Side chains at a nanobody interface with a staphylococcal XRE regulator

The target was an XRE family transcriptional regulator from Staphylococcus, possibly one domain of it: MKARPLNYRDRRFMGYRIANFRTNAEETQVQFSSRYKVKSLAVIRWECGENIPKMNVLKQMAIDFNTTVEWILYGEGEKDERSPMDQTKSWNVR

The starting binder was a nanobody: QVQLQESGGGLVQAGGSLRLSCAASGSISRNDPMGWYRQAPGKQREFVAISFGKFLKYAGSVKGRFTISRDNAKNTVYLQMNSLEPEDTAVYYCNVETRRVEYWGQGTQVTVSA

The two are predicted to dock like this:
């Protein structure tokens, strides 16, 4: 199996990662949708976890934001911004 | 495990301001959303604001008046509430979503008098 299914929480977190890409690019949902030739409603639905972007969009998004499709969908792989930390100081920015 | 400690609630006159704080103890990631919800008596809990990385989102009723911010070094999220109205009266809850489970604070009361 090439990809595991996304449950509700997986889709919500995917939505947060996509919204964060757009925010880092300083773009509105309309501007962001133009990158992928979709309507802004599609971006809204990605960001709230209702829909998953199609694979061609995910591949282009991964290129655009220097990451992987796996990271966008699951938050897994090489782009984890937090390393393991002790519990008293577990939150620190890298 | 994550524990959340809210502070900053109180009584304020309409038009006034309050700043809520929520300190998280335990292991959280900058990739774990932190936010605020509120519940007025007899109503359902409603979303107020959330922070994830640079992404911020607000409920329509508070947009422009409330500002969420996050101090990652202190594991703390803040809610600056300006131009308060009586309808903002509620218990305000801090929330952290991890990939496995949600954590909630005990809540802090905000009361806005006319």

The site comprised a helical stretch of the target, including R9, R12, F13, Y16, R17, A19 and N20, together with W71, Y74 and an acidic loop bearing E76, E78 and E81. Residues are numbered sequentially along each chain, not by an antibody scheme. All structures and all gains, losses and ties here were computed rather than measured. Each candidate was made from, and compared with, the best design so far, called the reference.

The first candidate was I28V+R99P. Binder I28, in CDR1, had no lasting contact, while R99, in CDR3, packed against target F13, hydrogen-bonded to the G75 backbone and formed a salt bridge with E76. Carrying this pair, the binder was predicted to bind like the reference, which stayed. In a shifted pose, P99 kept only the F13 contact and binder E97 gained packing on target Y16, suggesting that the arginine's polar contacts were replaceable.

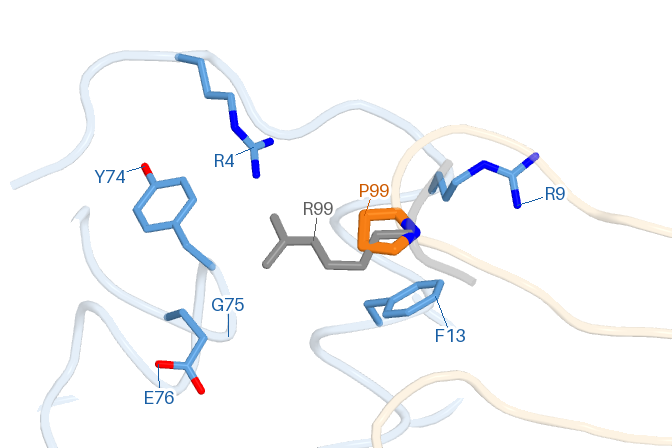
R99P near target F13, G75 and E76, with the old side chain gray, the new one orange and target residues blue. Throughout, dashed lines are the polar contacts of just the one model drawn; the text goes by what most predictions agree on, which may be fewer bonds.

E97V+R99K changed that arginine along with binder E97, which paired with target R12, lay against F13 and hydrogen-bonded to Y16. The candidate was likely a far looser binder than the reference. No reliable pose emerged. Valine can supply neither of the glutamate's polar interactions, a plausible cause, but the substitutions were not separated.

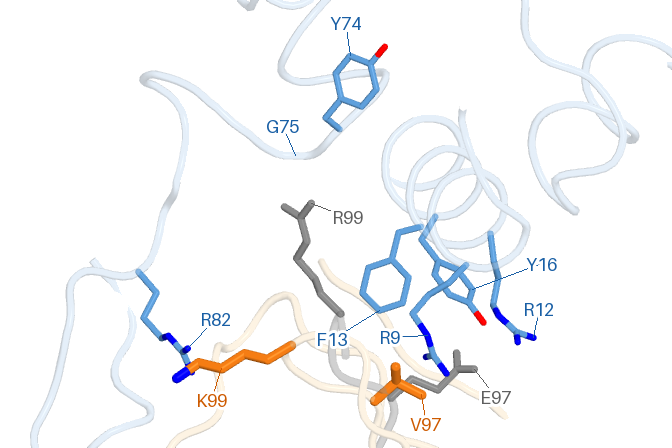
E97V+R99K laid onto the earlier pose, near target R12, F13 and Y16.

F55L replaced a binder CDR2 ring that rested on target Y16 and A19. In this variant, predicted recognition of the target was poorer than in the reference. Its placement was uncertain, so one can only infer that leucine was a poor stand-in for the flat aromatic face.

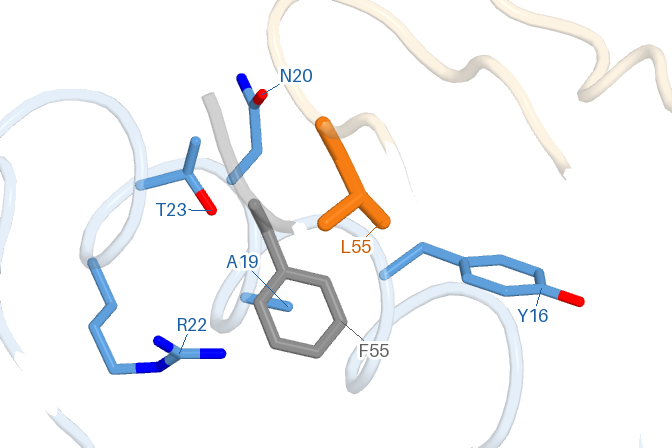
F55L near target Y16, A19 and N20.

I50V shortened another CDR2 residue that touched target Y16. The short version: likely better binding, and this candidate became the reference. V50 still met Y16, and binder R30 gained a hydrogen bond to the target E81 backbone. Losing a methyl group may have eased the fit around the tyrosine.

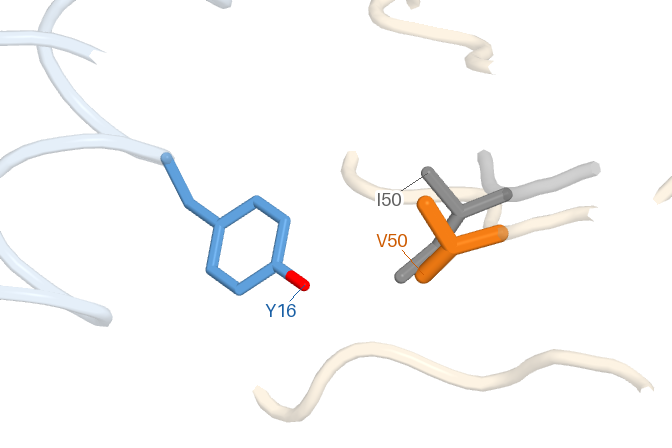
I50V beside target Y16.

Next came R99I. Binder R99 now contacted target F13, E76 and the Y74 backbone, bonded through its backbone to R9, and sat near the like charge of R4. The binder bearing R99I was predicted to engage the target as tightly as the reference did, and was not kept. The pose moved, with I99 against R9, D10 and F13, while binder R30 lost E81 and T98 lost its bond to R9. New packing and relief from repulsion may have offset the lost bonds.

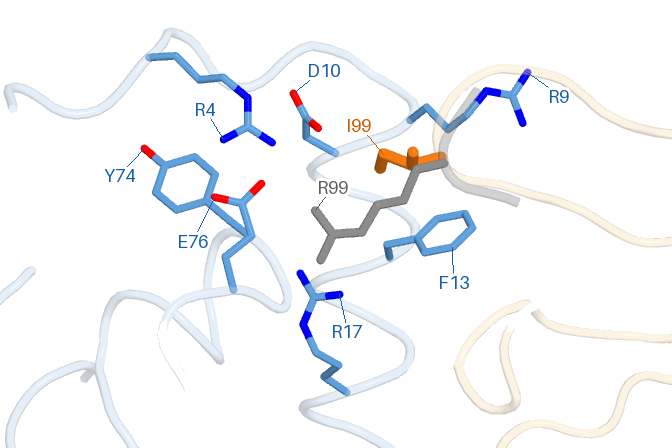
R99I near target R9, D10, F13 and E76.

In F52L+E102P, the binder residues replaced were F52, which lay across target Y16, R17 and N20, and E102, which only grazed R9. The predicted binding outcome, against the reference, was a large loss. The complex could not be modelled reliably. Removing a central ring could explain this, as could a proline constraining CDR3.

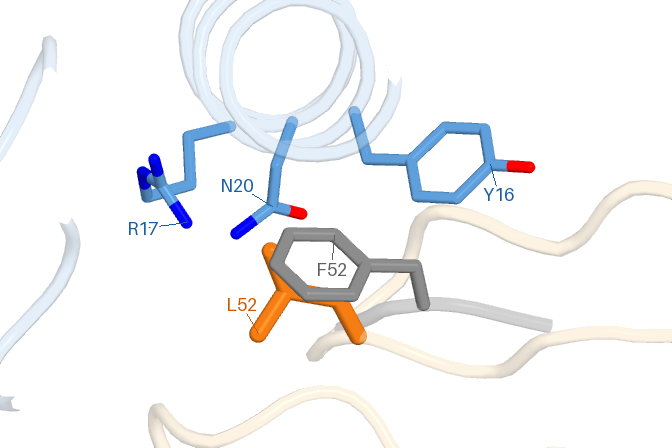
F52L near target Y16, R17 and N20.

F55W+T98L enlarged binder F55, then against target Y16, A19 and N20, and changed T98, whose backbone bonded to R9. Carrying these, the binder was predicted to bind far worse than the reference. No dependable pose was found, and either larger side chain might have crowded the interface.

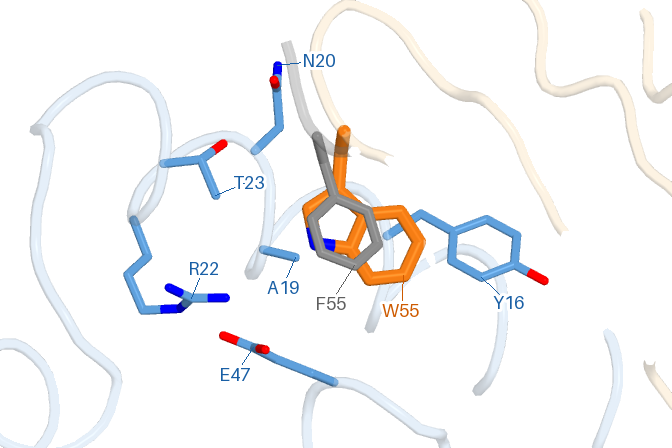
F55W near target Y16, A19 and N20.

R99W stood alone, replacing the binder arginine that reached target F13, Y74 and E76. This candidate was likely far looser than the reference and had no trustworthy pose. Since isoleucine had been tolerated, lost charge was an unlikely explanation, and the bulky, rigid indole probably did not fit.

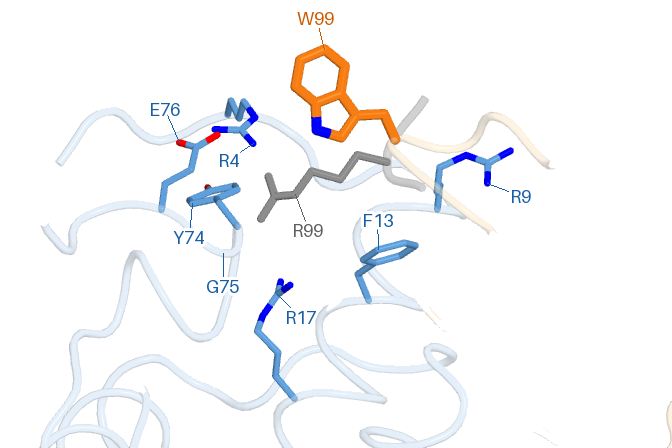
R99W laid onto the earlier pose, near target F13, Y74 and E76.

R30T+D32E altered CDR1, where binder R30 touched target E81 and M85 and paired with D86, and D32 brushed F13. In this variant, computed recognition was poorer than in the reference. The binder shifted, leaving T30 just touching W91 and E32 still brushing F13. Binder E102 gained a salt bridge with R9, which apparently did not compensate. Neither substitution could be blamed individually.

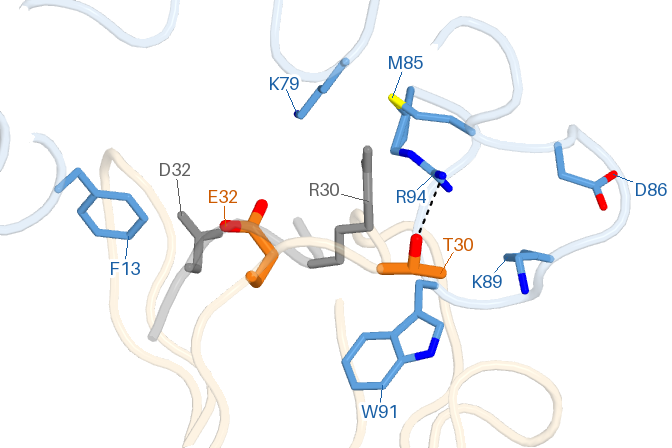
R30T+D32E near target F13, M85, D86 and W91.

P33G+G53R changed binder P33, which packed against target F13 and Y16, and G53, which skimmed N20. In short, binding was likely better, and the pair entered the reference. G33 only grazed F13 and R53 lay against N20, while binder F52 gained packing on F13 and E97 on R12. Removing the proline may have let its neighbors settle closer, although this candidate could not apportion the credit.

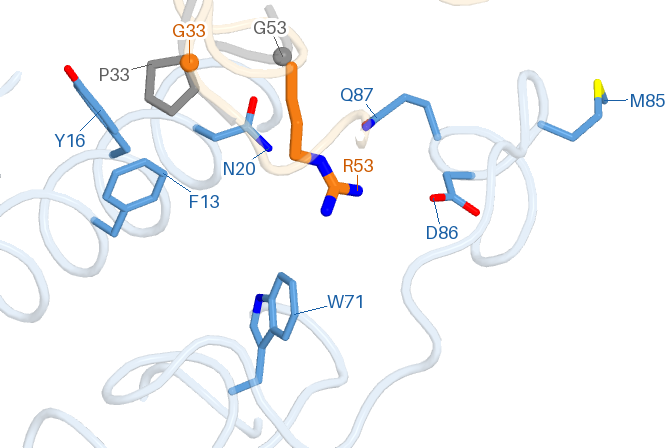
P33G+G53R near target F13, Y16 and N20.

G33A added a methyl group to that binder glycine, which had hardly reached target F13. The binder bearing it was predicted to engage the target more tightly than the reference did, and replaced it. A33 packed against Y16. Alanine probably filled a small space beside the tyrosine while making the backbone less floppy.

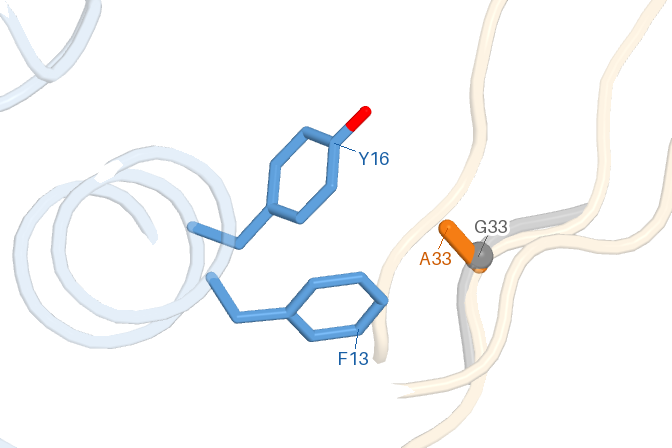
G33A near target F13 and Y16.

F55L was then tried in this new background, where binder F55 covered target Y16, A19 and N20 and bonded to N20 through its backbone. Relative to the reference, the predicted outcome was a large loss. In a displaced pose, L55 touched Y16, A19 and T23 but left N20. Binder F52 lost R17 and N20, and N31 lost W71, despite a new salt bridge from binder K57 to target E47. The phenyl ring seemed to help seat the surrounding residues.

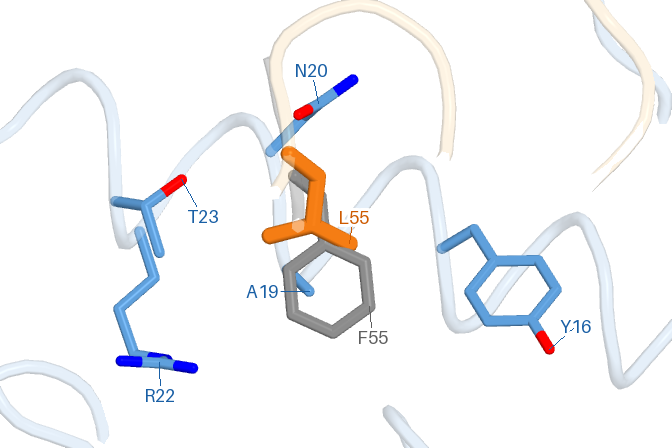
F55L near target Y16, A19, N20 and T23.

N31W+V101L enlarged binder N31, which leaned on target W71, and V101, which grazed R9. Carrying both, the binder was expected to bind like the reference, which was retained. The new residues kept the same partners, and binder F55 lost its backbone bond to N20. The extra bulk brought no apparent net benefit.

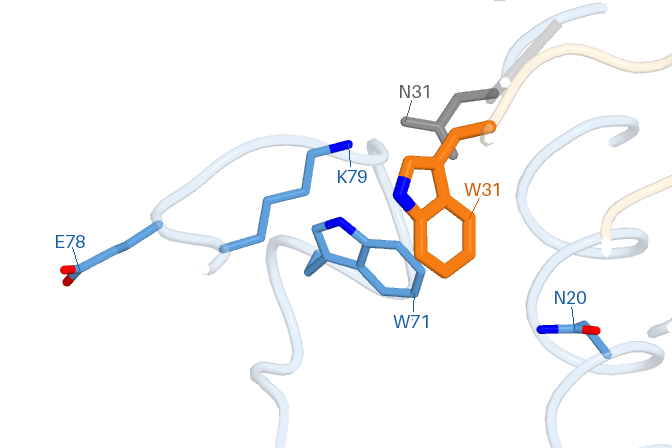
N31W near target W71 and E78.

R30N+V101P replaced binder R30, by now salt-bridged to target E78 and E81, and again the lightly touching V101. The candidate was likely looser than the reference. N30 held no lasting contact, and P101 still grazed R9. Either the lost reach at position 30 or the proline's constraint on CDR3 could have been responsible.

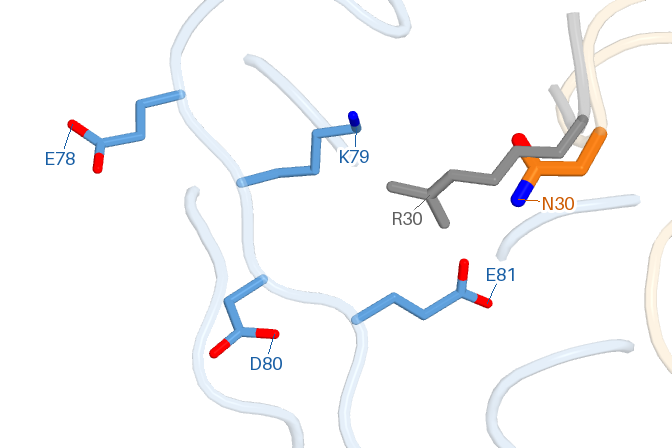
R30N near target E78 and E81.

R53G undid an earlier substitution, removing the binder side chain that rested on target N20. Predicted recognition in this variant equalled that of the reference, so R53 stayed. The pose shifted and G53 scarcely touched N20. Binder E97 lost its Y16 hydrogen bond and R12 packing but met R9, and K54 met T23. The tie suggested that the earlier paired gain owed more to position 33.

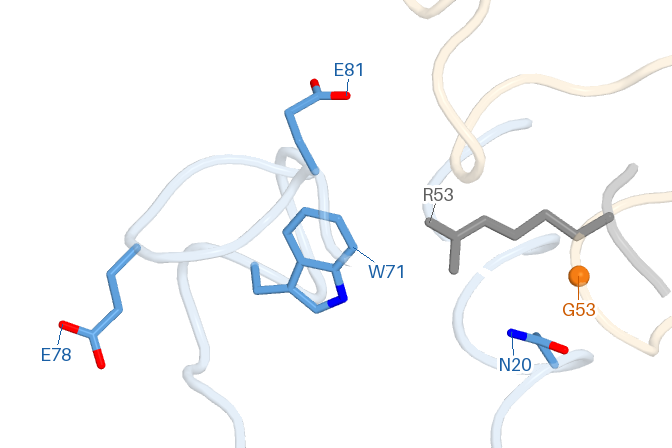
R53G near target N20 and W71.

F55R+R99N replaced the binder ring on target Y16, A19 and N20 and the arginine contacting F13, Y74 and E76. The short version: likely far worse binding, with no credible pose. A charge on the largely nonpolar patch around Y16 and A19 was a reasonable suspect, though N99 may have contributed.

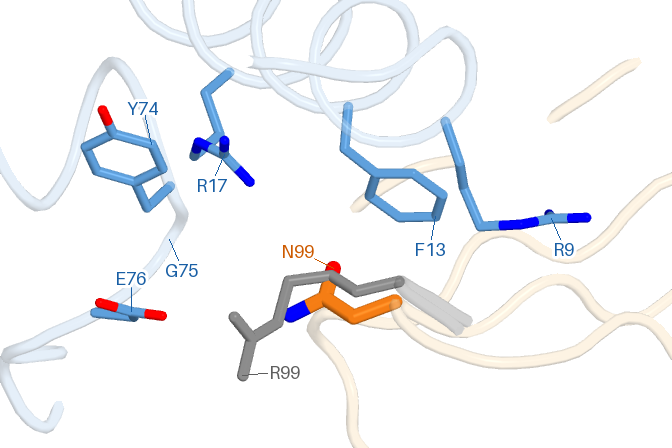
R99N laid onto the earlier pose, near target F13, Y74 and E76.

R30M by itself removed the binder charge that paired with target E78 and E81. The binder bearing it was modelled to engage the target as tightly as the reference did, and was not adopted. M30 only brushed E81. The salt bridges evidently added little, perhaps because water competed for these charged groups.

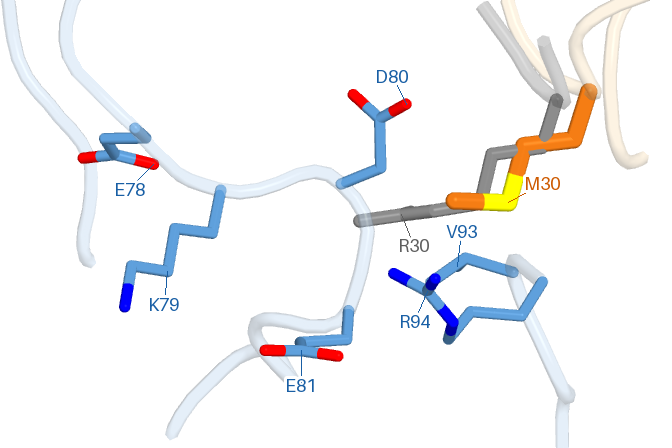
R30M near target E78 and E81.

N31G+F55R removed the binder side chain touching target W71 and again replaced the ring on Y16, A19 and N20. Against the reference, the computed outcome was a large loss, and the pose was unresolved. Arginine at 55 had now accompanied large losses with different partners, which implicated it without isolating it.

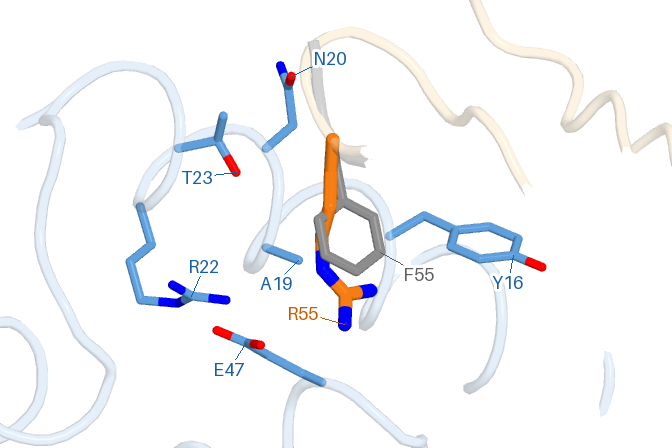
F55R laid onto the earlier pose, near target Y16, A19 and N20.

R30Q put a neutral amide in place of the binder arginine bridging to target E78 and E81. Carrying it, the binder was predicted to bind like the reference, which stood. Q30 made only glancing contact with E81. As with methionine, charge seemed unnecessary here, so charge loss alone probably did not explain the paired losses involving T30 and N30.

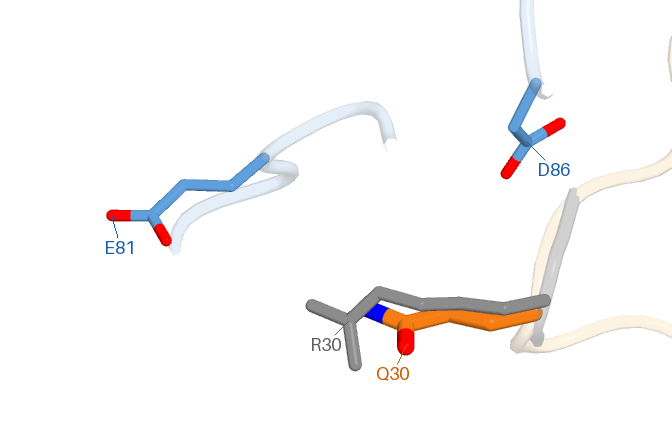
R30Q with the old binder laid onto the new pose, near target E81 and D86.

The best design overall carried P33A+I50V+G53R and was predicted to bind far better than the start, with a confidently modelled interface: QVQLQESGGGLVQAGGSLRLSCAASGSISRNDAMGWYRQAPGKQREFVAVSFRKFLKYAGSVKGRFTISRDNAKNTVYLQMNSLEPEDTAVYYCNVETRRVEYWGQGTQVTVSA

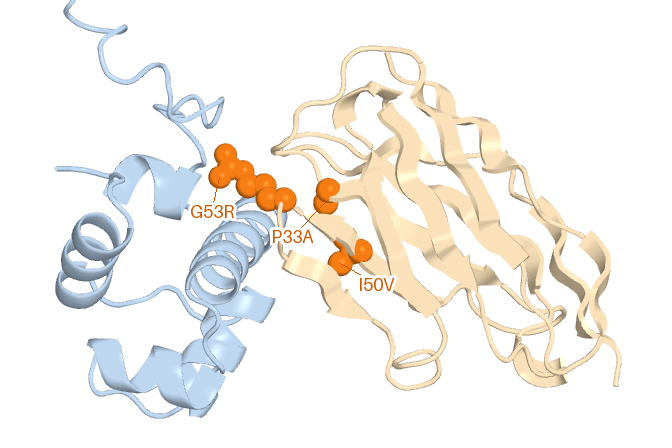
The whole final complex, with the target pale blue, the binder pale orange and side chains that differ from the start as orange spheres.

The predictions favored a close fit around target F13, Y16, A19 and N20. Beside Y16, they preferred small nonpolar binder residues, alanine at 33 and valine at 50, with phenylalanine at 55. F52 across the helix and E97 facing R9, R12 and Y16 also looked worth keeping, although each was changed only as part of a pair.

Binder positions 30, 53 and 99 were more forgiving, and salt bridges to the target's acidic loop appeared optional. Position 30 accepted long side chains, 53 accepted glycine or arginine, and 99 accepted isoleucine as well as arginine. The predictions argued against leucine at 55 and tryptophan at 99 and, less directly, against arginine or tryptophan at 55.